Mutating a nanobody against a Lactococcus bacteriocin immunity protein

Target sequence: MDDKSKELYNMLDSAYNDPEIKGEKELTDLILSAADKLEKECDYVAVISDLSRGISKYYMSHKILPEKMGNIYDYIKPDVAHHQLDSKLLRDQAVASGLMASSYIF

Starting binder, numbered sequentially rather than by an antibody scheme: QVQLQESGGGLVQAGGSLRLSCAASGSPLEDYFAGWYRQAPGKQREFVAISDDEDADYAGSVKGRFTISRDNAKNTVYLQMNSLEPEDTAVYYCNVFDFSTHYWGQGTQVTVSA

Backbone model:
């Protein structure tokens, strides 16, 4: 697990154990889903996209959000909109150059 | 730092329509929730509408009549107000925020005459 995924995982673990969040099944399900995907080394940008969407939907429905979920959202949200384009560009560039394929062979 | 400028308010007859605009500068609106609040004289400020990137929600009193939308290319959020009633008379405020920071506009007056 890379450094960004490890930091997010720690934030998710802290939120999961927060007394204000433990009783909110919608939030704990979201936390566990994101943590599982990070453990399985799913694409980081895909994980934070799903996570930010879930947090936003919770907030839009309830008009309140536990502080640690807000901290997670503010941490990941800037990367969702801007990093999805950058990640696509990086994948396209790596495929075109062959560099990424060379790295994975060895 | 986000700076907000509302426009589009004015005087309109009941049943009429107005579109409010909130132009943001300093940061992309994509990173924030955006919303509209209003304050009538002698009353507390009340929620009108909120949006994120894909979804919107509304106060019950305006649902079906008002529509919030965004134009990311212009970095602007809108409030389309239809079927206006005298009870909609208020100063309307644009709000742009995340969970650590809130930015507010200076407000635009909407007056609905009978």

All structures and binding effects here are computed, not measured, so experiments might show otherwise.

1. If the starting binder carried F33N + F99V, would its binding get stronger? Result: No, it is predicted to weaken sharply. The binder's F33 in CDR1 rests against target S56, Y59, M60 and Y73, and its F99 in CDR3 against Y59, L65, G70, Y73 and D74. The variant has no reliable pose, plausibly because it gives up two large hydrophobic rings at once. The starting design remains the current lead.

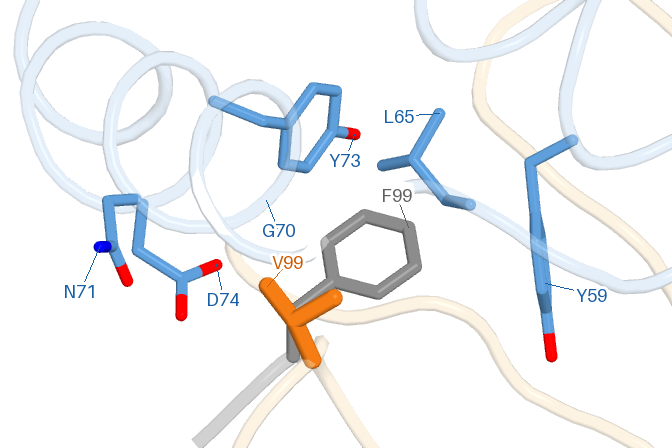
F99V overlaid on the earlier pose near target Y59, L65 and Y73, with the old side chain gray, the new one orange and the target blue. Here and below, any dashes link polar atoms that lie close in one sampled model; the discussion ignores those that don't recur across predictions.

2. Judge the D57F + F99H variant: does binding drop? Result: Yes, it drops steeply in the prediction. The binder loses the CDR2 carboxylate that pairs with target K63, and its ring at 99 becomes smaller and more polar. Without a dependable pose, neither mutation can be singled out.

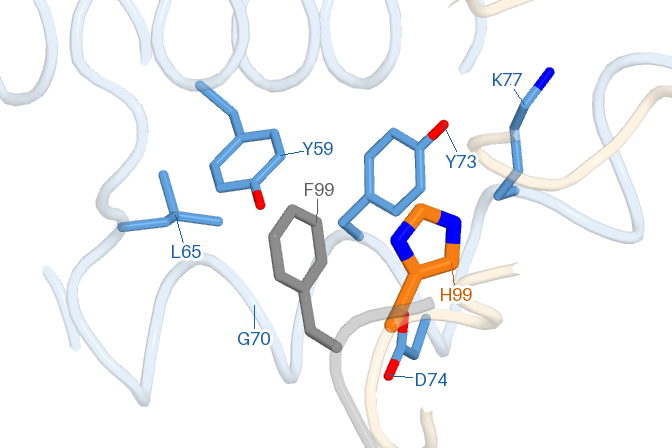
F99H overlaid on the earlier pose near target Y59, L65, Y73 and D74.

3. Is D52H + F97I predicted to be the better binder? Result: No, predicted much worse. In the current lead, D52 in CDR2 forms a salt bridge with target R53 and a hydrogen bond with S56, while F97 in CDR3 leans on target Y59. The variant cannot be placed with confidence, and losing either the charge or the ring could be responsible.

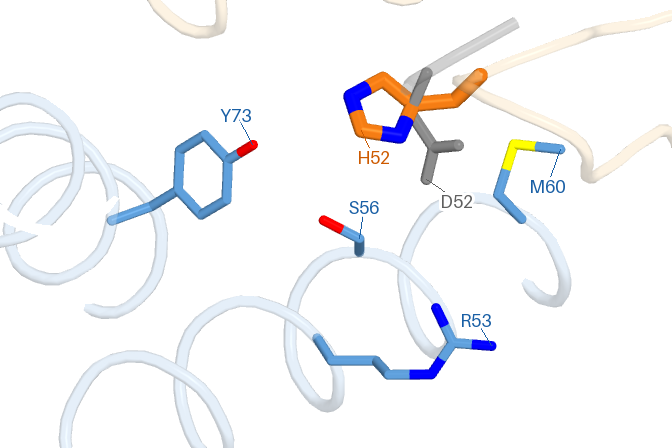
D52H with target R53, S56, M60 and Y73.

4. Does S51G + D57N improve, impair or maintain binding? Result: It is expected to impair it severely. The binder's S51 only grazes target M60, but glycine may loosen CDR2, and asparagine at 57 lacks the charge for a salt bridge to target K63. No trustworthy pose emerges to test either idea.

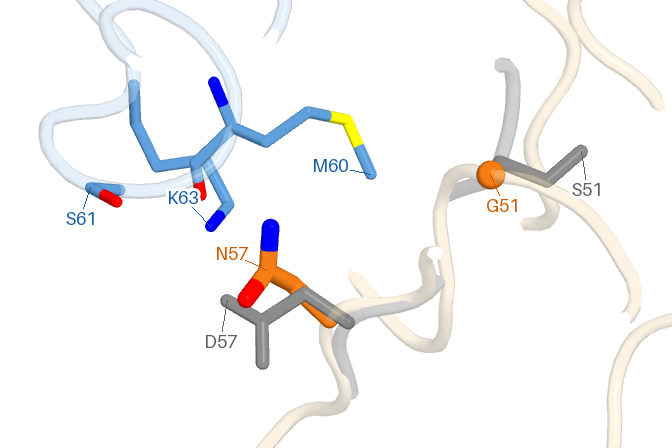
D57N + S51G overlaid on the earlier pose near target M60, S61 and K63.

5. With E54Q + D55E, would binding get stronger? Result: No, modelled binding weakens greatly. Both original CDR2 acids form salt bridges with target R53. Neutralizing one and lengthening the other looks conservative, yet leaves the pose uncertain, perhaps because charge and reach both matter here.

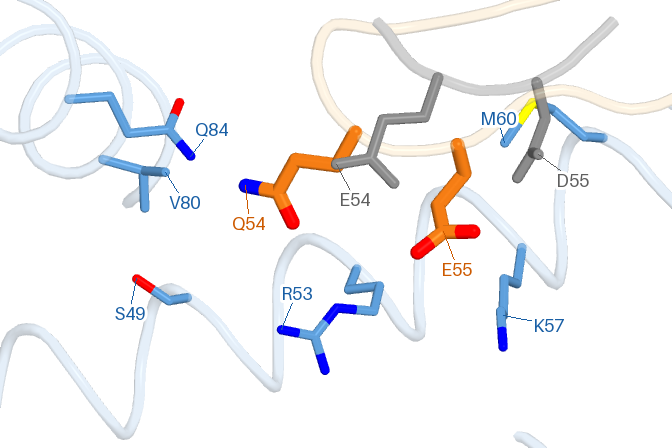
D55E + E54Q with target R53, K57 and M60.

6. Judge D31T + E54D: does binding drop? Result: Yes, predicted binding drops. In CDR1, D31 barely reaches the target, whereas T31 contacts target K77, V80 and A81 and makes a backbone hydrogen bond with Y73. The binder's shorter D54 keeps the salt bridge to target R53 but loses its packing there. The pose shifts, and target K77 trades binder D53 for D98 as its partner. The new contacts evidently do not compensate, and the current lead stands.

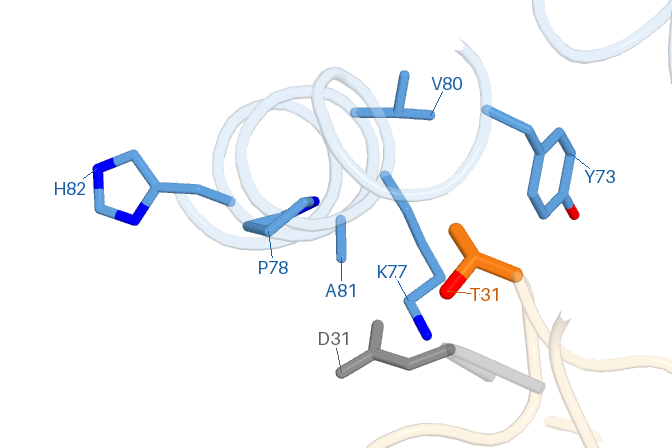
D31T with target Y73, K77, V80 and A81.

7. Is D57F + F97N predicted to be the better binder? Result: Yes, predicted better. The binder's F57 gives up the salt bridge to target K63 and lies against K57, M60 and S61, a helical patch whose methionine and lysine stem suit a ring. Its N97 still touches target Y59 and adds a hydrogen bond to it. These gains appear to outweigh lost contacts with target S56, Y73 and K77, though the credit cannot be divided. Both mutations enter the current lead.

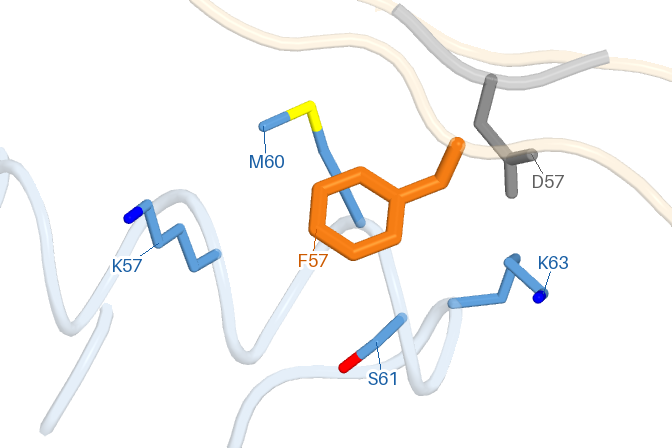
D57F with target K57, M60, S61 and K63.

8. Does S51T + D52T improve, impair or maintain binding? Result: It likely impairs it badly, by prediction. Binder position 51 still brushes target M60, and T52 sits against M60 as D52 now does. The contacts do not explain the decline, though removing a negative charge near target R53 may contribute.

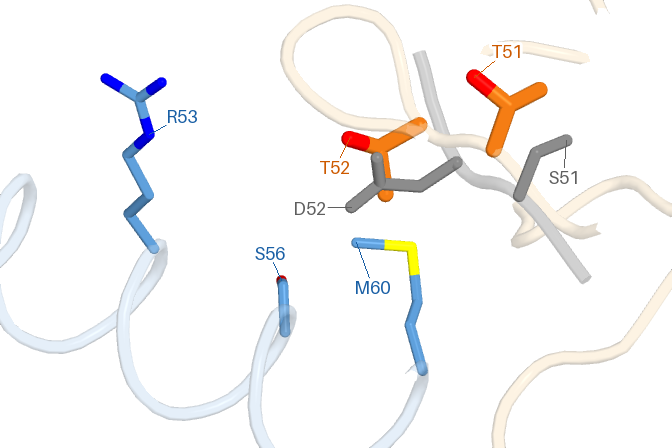
D52T + S51T with target R53, S56 and M60.

9. If the binder carried F33L + D52Q, would binding get stronger? Result: No, computed binding becomes far weaker. Both original residues touch target M60, and F33 also covers S56 and Y59. With the ring and the charge both gone, no convincing pose is found.

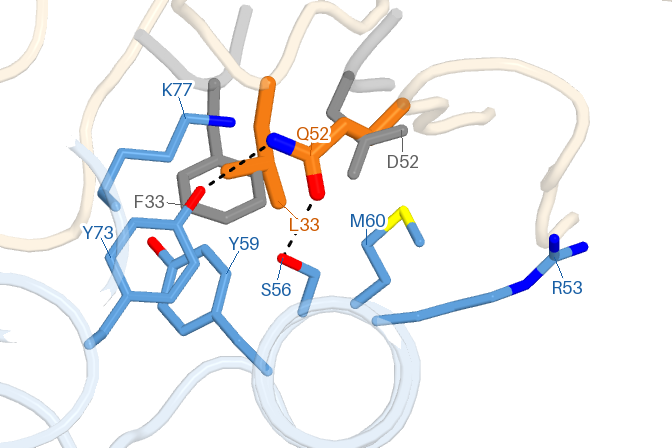
F33L + D52Q with target R53, S56, Y59 and M60.

10. Judge N97V: does binding drop? Result: Yes, the predicted drop is large. This single mutation leaves the binder without a reliable pose. Valine cannot make the asparagine's hydrogen bond to target Y59, and it probably offers too little surface to substitute as the original phenylalanine might.

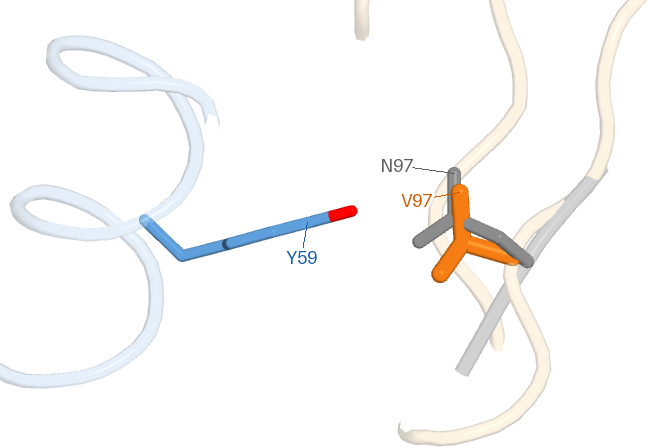
N97V overlaid on the earlier pose beside target Y59.

11. Is F33L predicted to be the better binder? Result: No, predicted far worse. Even without D52Q, it leaves the pose unresolved. Leucine is hydrophobic too, so the target's S56, Y59 and M60 surface seems to need the breadth and flatness of a ring.

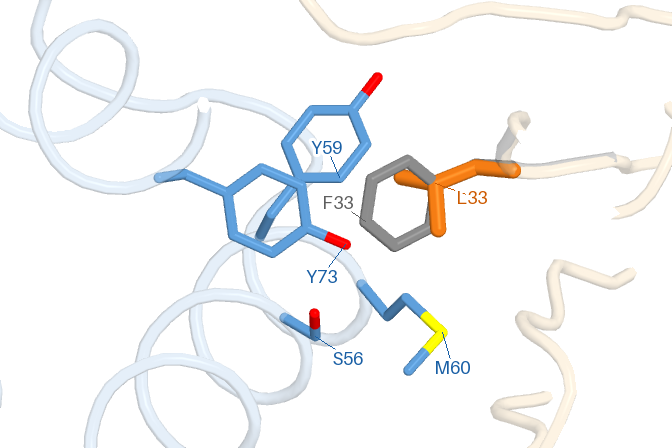
F33L overlaid on the earlier pose near target S56, Y59, M60 and Y73.

12. Does I50Y + F57I improve, impair or maintain binding? Result: It is expected to impair it heavily. The binder's I50 and F57, both in CDR2, press on target M60. Tyrosine may crowd that spot, and isoleucine may cover less of the helix, but there is no dependable pose to check.

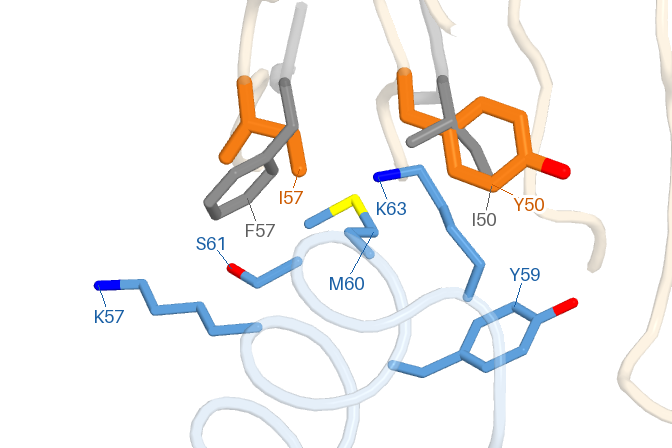
F57I + I50Y with target K57, M60 and S61.

13. With S51W + D52Y, would binding get stronger? Result: No, it is predicted to weaken greatly. The binder's W51 hardly touches target M60, just like the serine. Its Y52 keeps the M60 contact, adds S56 and hydrogen bonds to target Y73 and K77, but binder E54 loses its salt bridge to target R53. That loss, or strain from two bulky residues, may outweigh the additions.

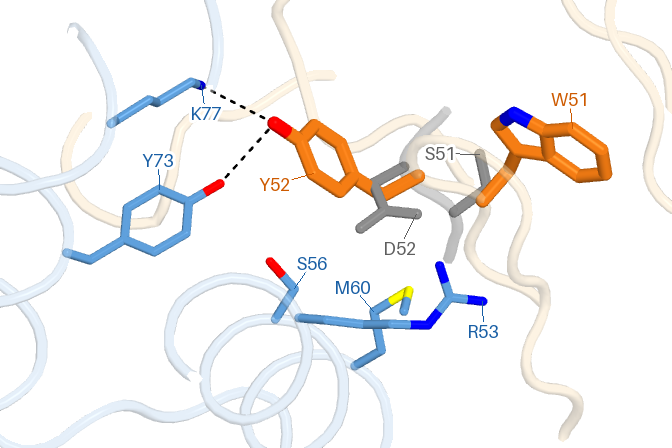
D52Y + S51W with target R53, S56, M60, Y73 and K77.

14. Judge E54P + D55P: does binding drop? Result: Yes, modelled binding falls sharply. Two acids facing target R53 disappear, and consecutive prolines restrict the CDR2 backbone. Either effect could explain why no credible pose appears.

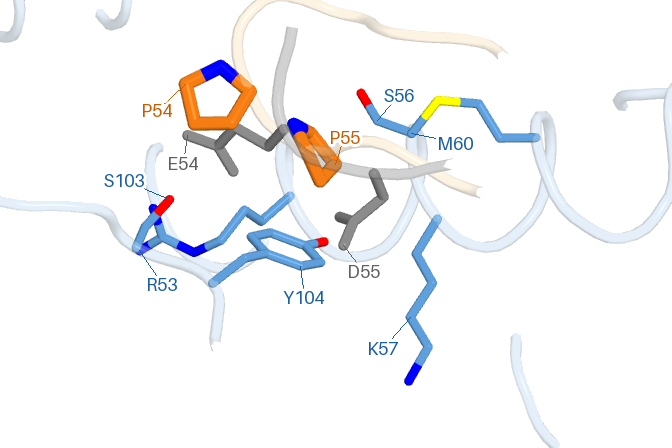
D55P + E54P with target R53, S56, K57 and M60.

15. Is F99M predicted to be the better binder? Result: Yes, predicted better. The binder's methionine touches target Y59, L65 and Y73, as the phenylalanine does. The contacts alone do not explain the gain, but a flexible chain may settle more easily among these hydrophobic residues. F99M joins the current lead.

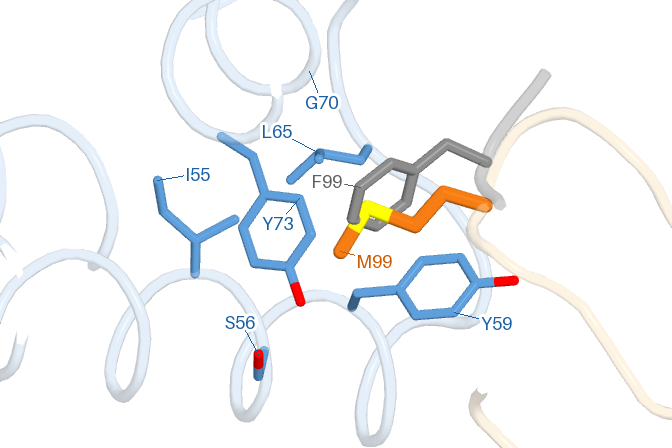
F99M with target Y59, L65 and Y73.

16. Does I50Y + M99N improve, impair or maintain binding? Result: It likely impairs it greatly, in the prediction, and the pose is uncertain. A short amide seems a poor filler between target Y59, L65 and Y73. However, I50Y, beside target M60, also appears in unfavorable variant 12 and could be the cause.

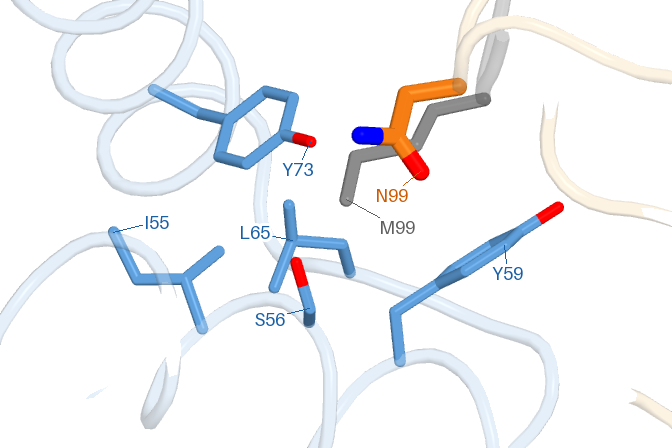
M99N overlaid on the earlier pose near target Y59, L65 and Y73.

17. If the binder carried S51Y + N97V, would binding get stronger? Result: No, computed binding is much weaker, with no reliable pose. N97V again removes the hydrogen bond to target Y59. Since it is so costly alone, this says little about tyrosine at binder position 51, on the fringe of target M60.

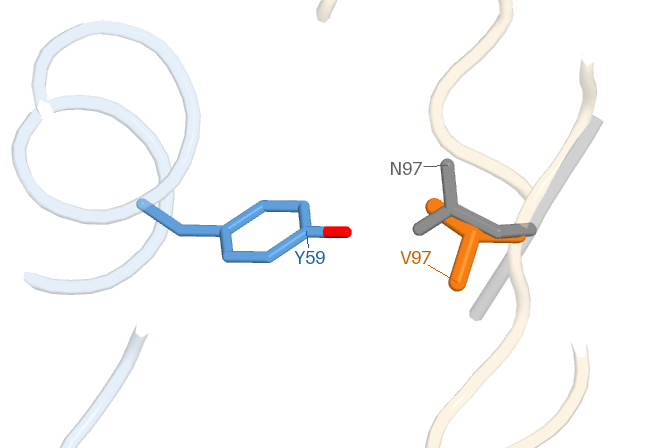
N97V overlaid on the earlier pose next to target Y59.

18. Judge S51N + S100R: does binding drop? Result: No, predicted binding climbs. In the current lead, S100 in CDR3 has no steady partner. Arginine's long, positive side chain reaches target E67 and D74 for salt bridges and hydrogen bonds to N71. The binder's N51 still only skims target M60, so R100 is the likelier contributor, though it is not tested alone. Both mutations carry forward.

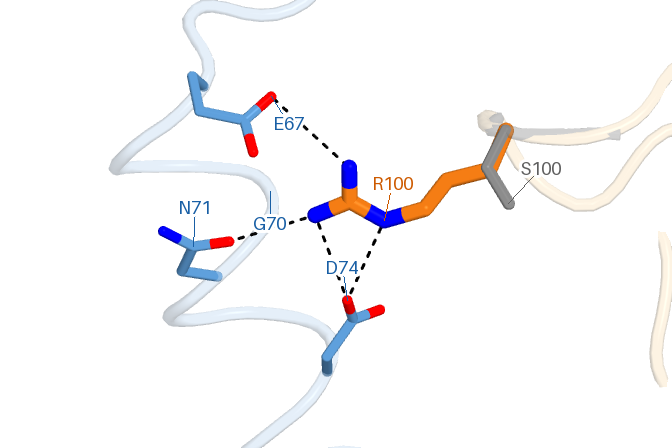
S100R with target E67, G70, N71 and D74.

19. Is E54D + M99H predicted to be the better binder? Result: Yes, predicted better. The binder's H99 keeps methionine's contacts with target Y59, L65 and Y73, adds G70 and hydrogen bonds to D74. A polar ring plausibly suits this hydrophobic site with an acidic rim. Binder F33 regains target Y73, while binder positions 52 and 54 lose their salt bridges to target R53. H99 and D54 each appear in an earlier unfavorable pair, so their value may depend on context. Both are kept.

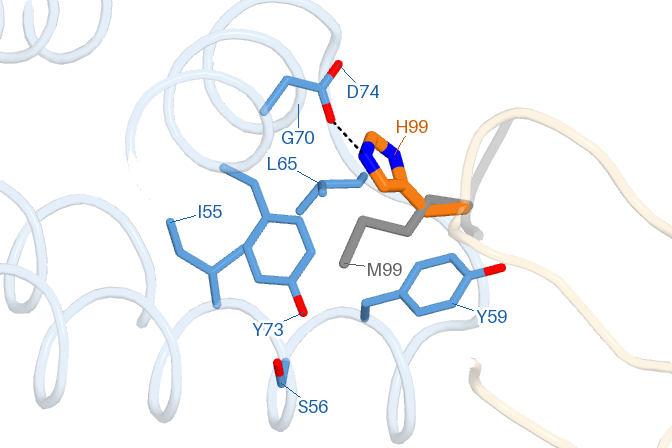
M99H with target Y59, L65, G70, Y73 and D74.

Variant 19 is the best design overall, with a confidently modelled interface and far better predicted binding than the start. It carries S51N + E54D + D57F + F97N + F99H + S100R.

Final sequence: QVQLQESGGGLVQAGGSLRLSCAASGSPLEDYFAGWYRQAPGKQREFVAINDDDDAFYAGSVKGRFTISRDNAKNTVYLQMNSLEPEDTAVYYCNVNDHRTHYWGQGTQVTVSA

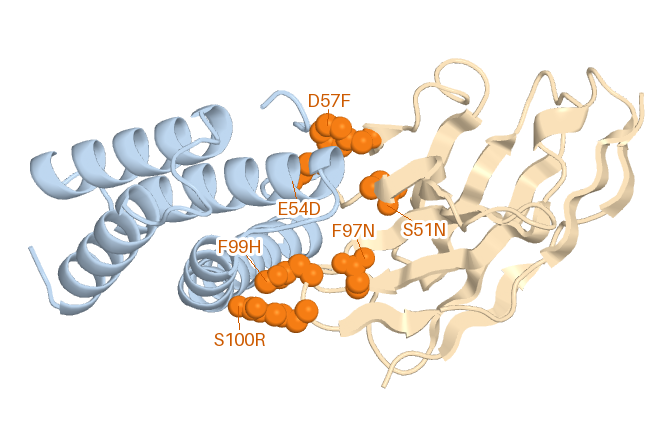
The final complex, with the target pale blue, the binder pale orange and side chains that differ from the start as orange spheres.

The predictions favor a binder that covers the target's Y59, M60, L65 and Y73. They favor phenylalanine at binder position 33, with I50 and F57 against target M60. In CDR3, they favor asparagine at 97 to hydrogen bond with target Y59, methionine or a suitably placed histidine at 99, and arginine at 100 facing target E67 and D74.

They argue most directly against leucine at binder position 33 and valine at 97, each costly alone. Tyrosine at 50, bulky residues at 51, replacements for D52 and prolines in CDR2 also fare poorly, but only paired mutations test them. Salt bridges to target R53 and K63 appear dispensable when other contacts make up for them.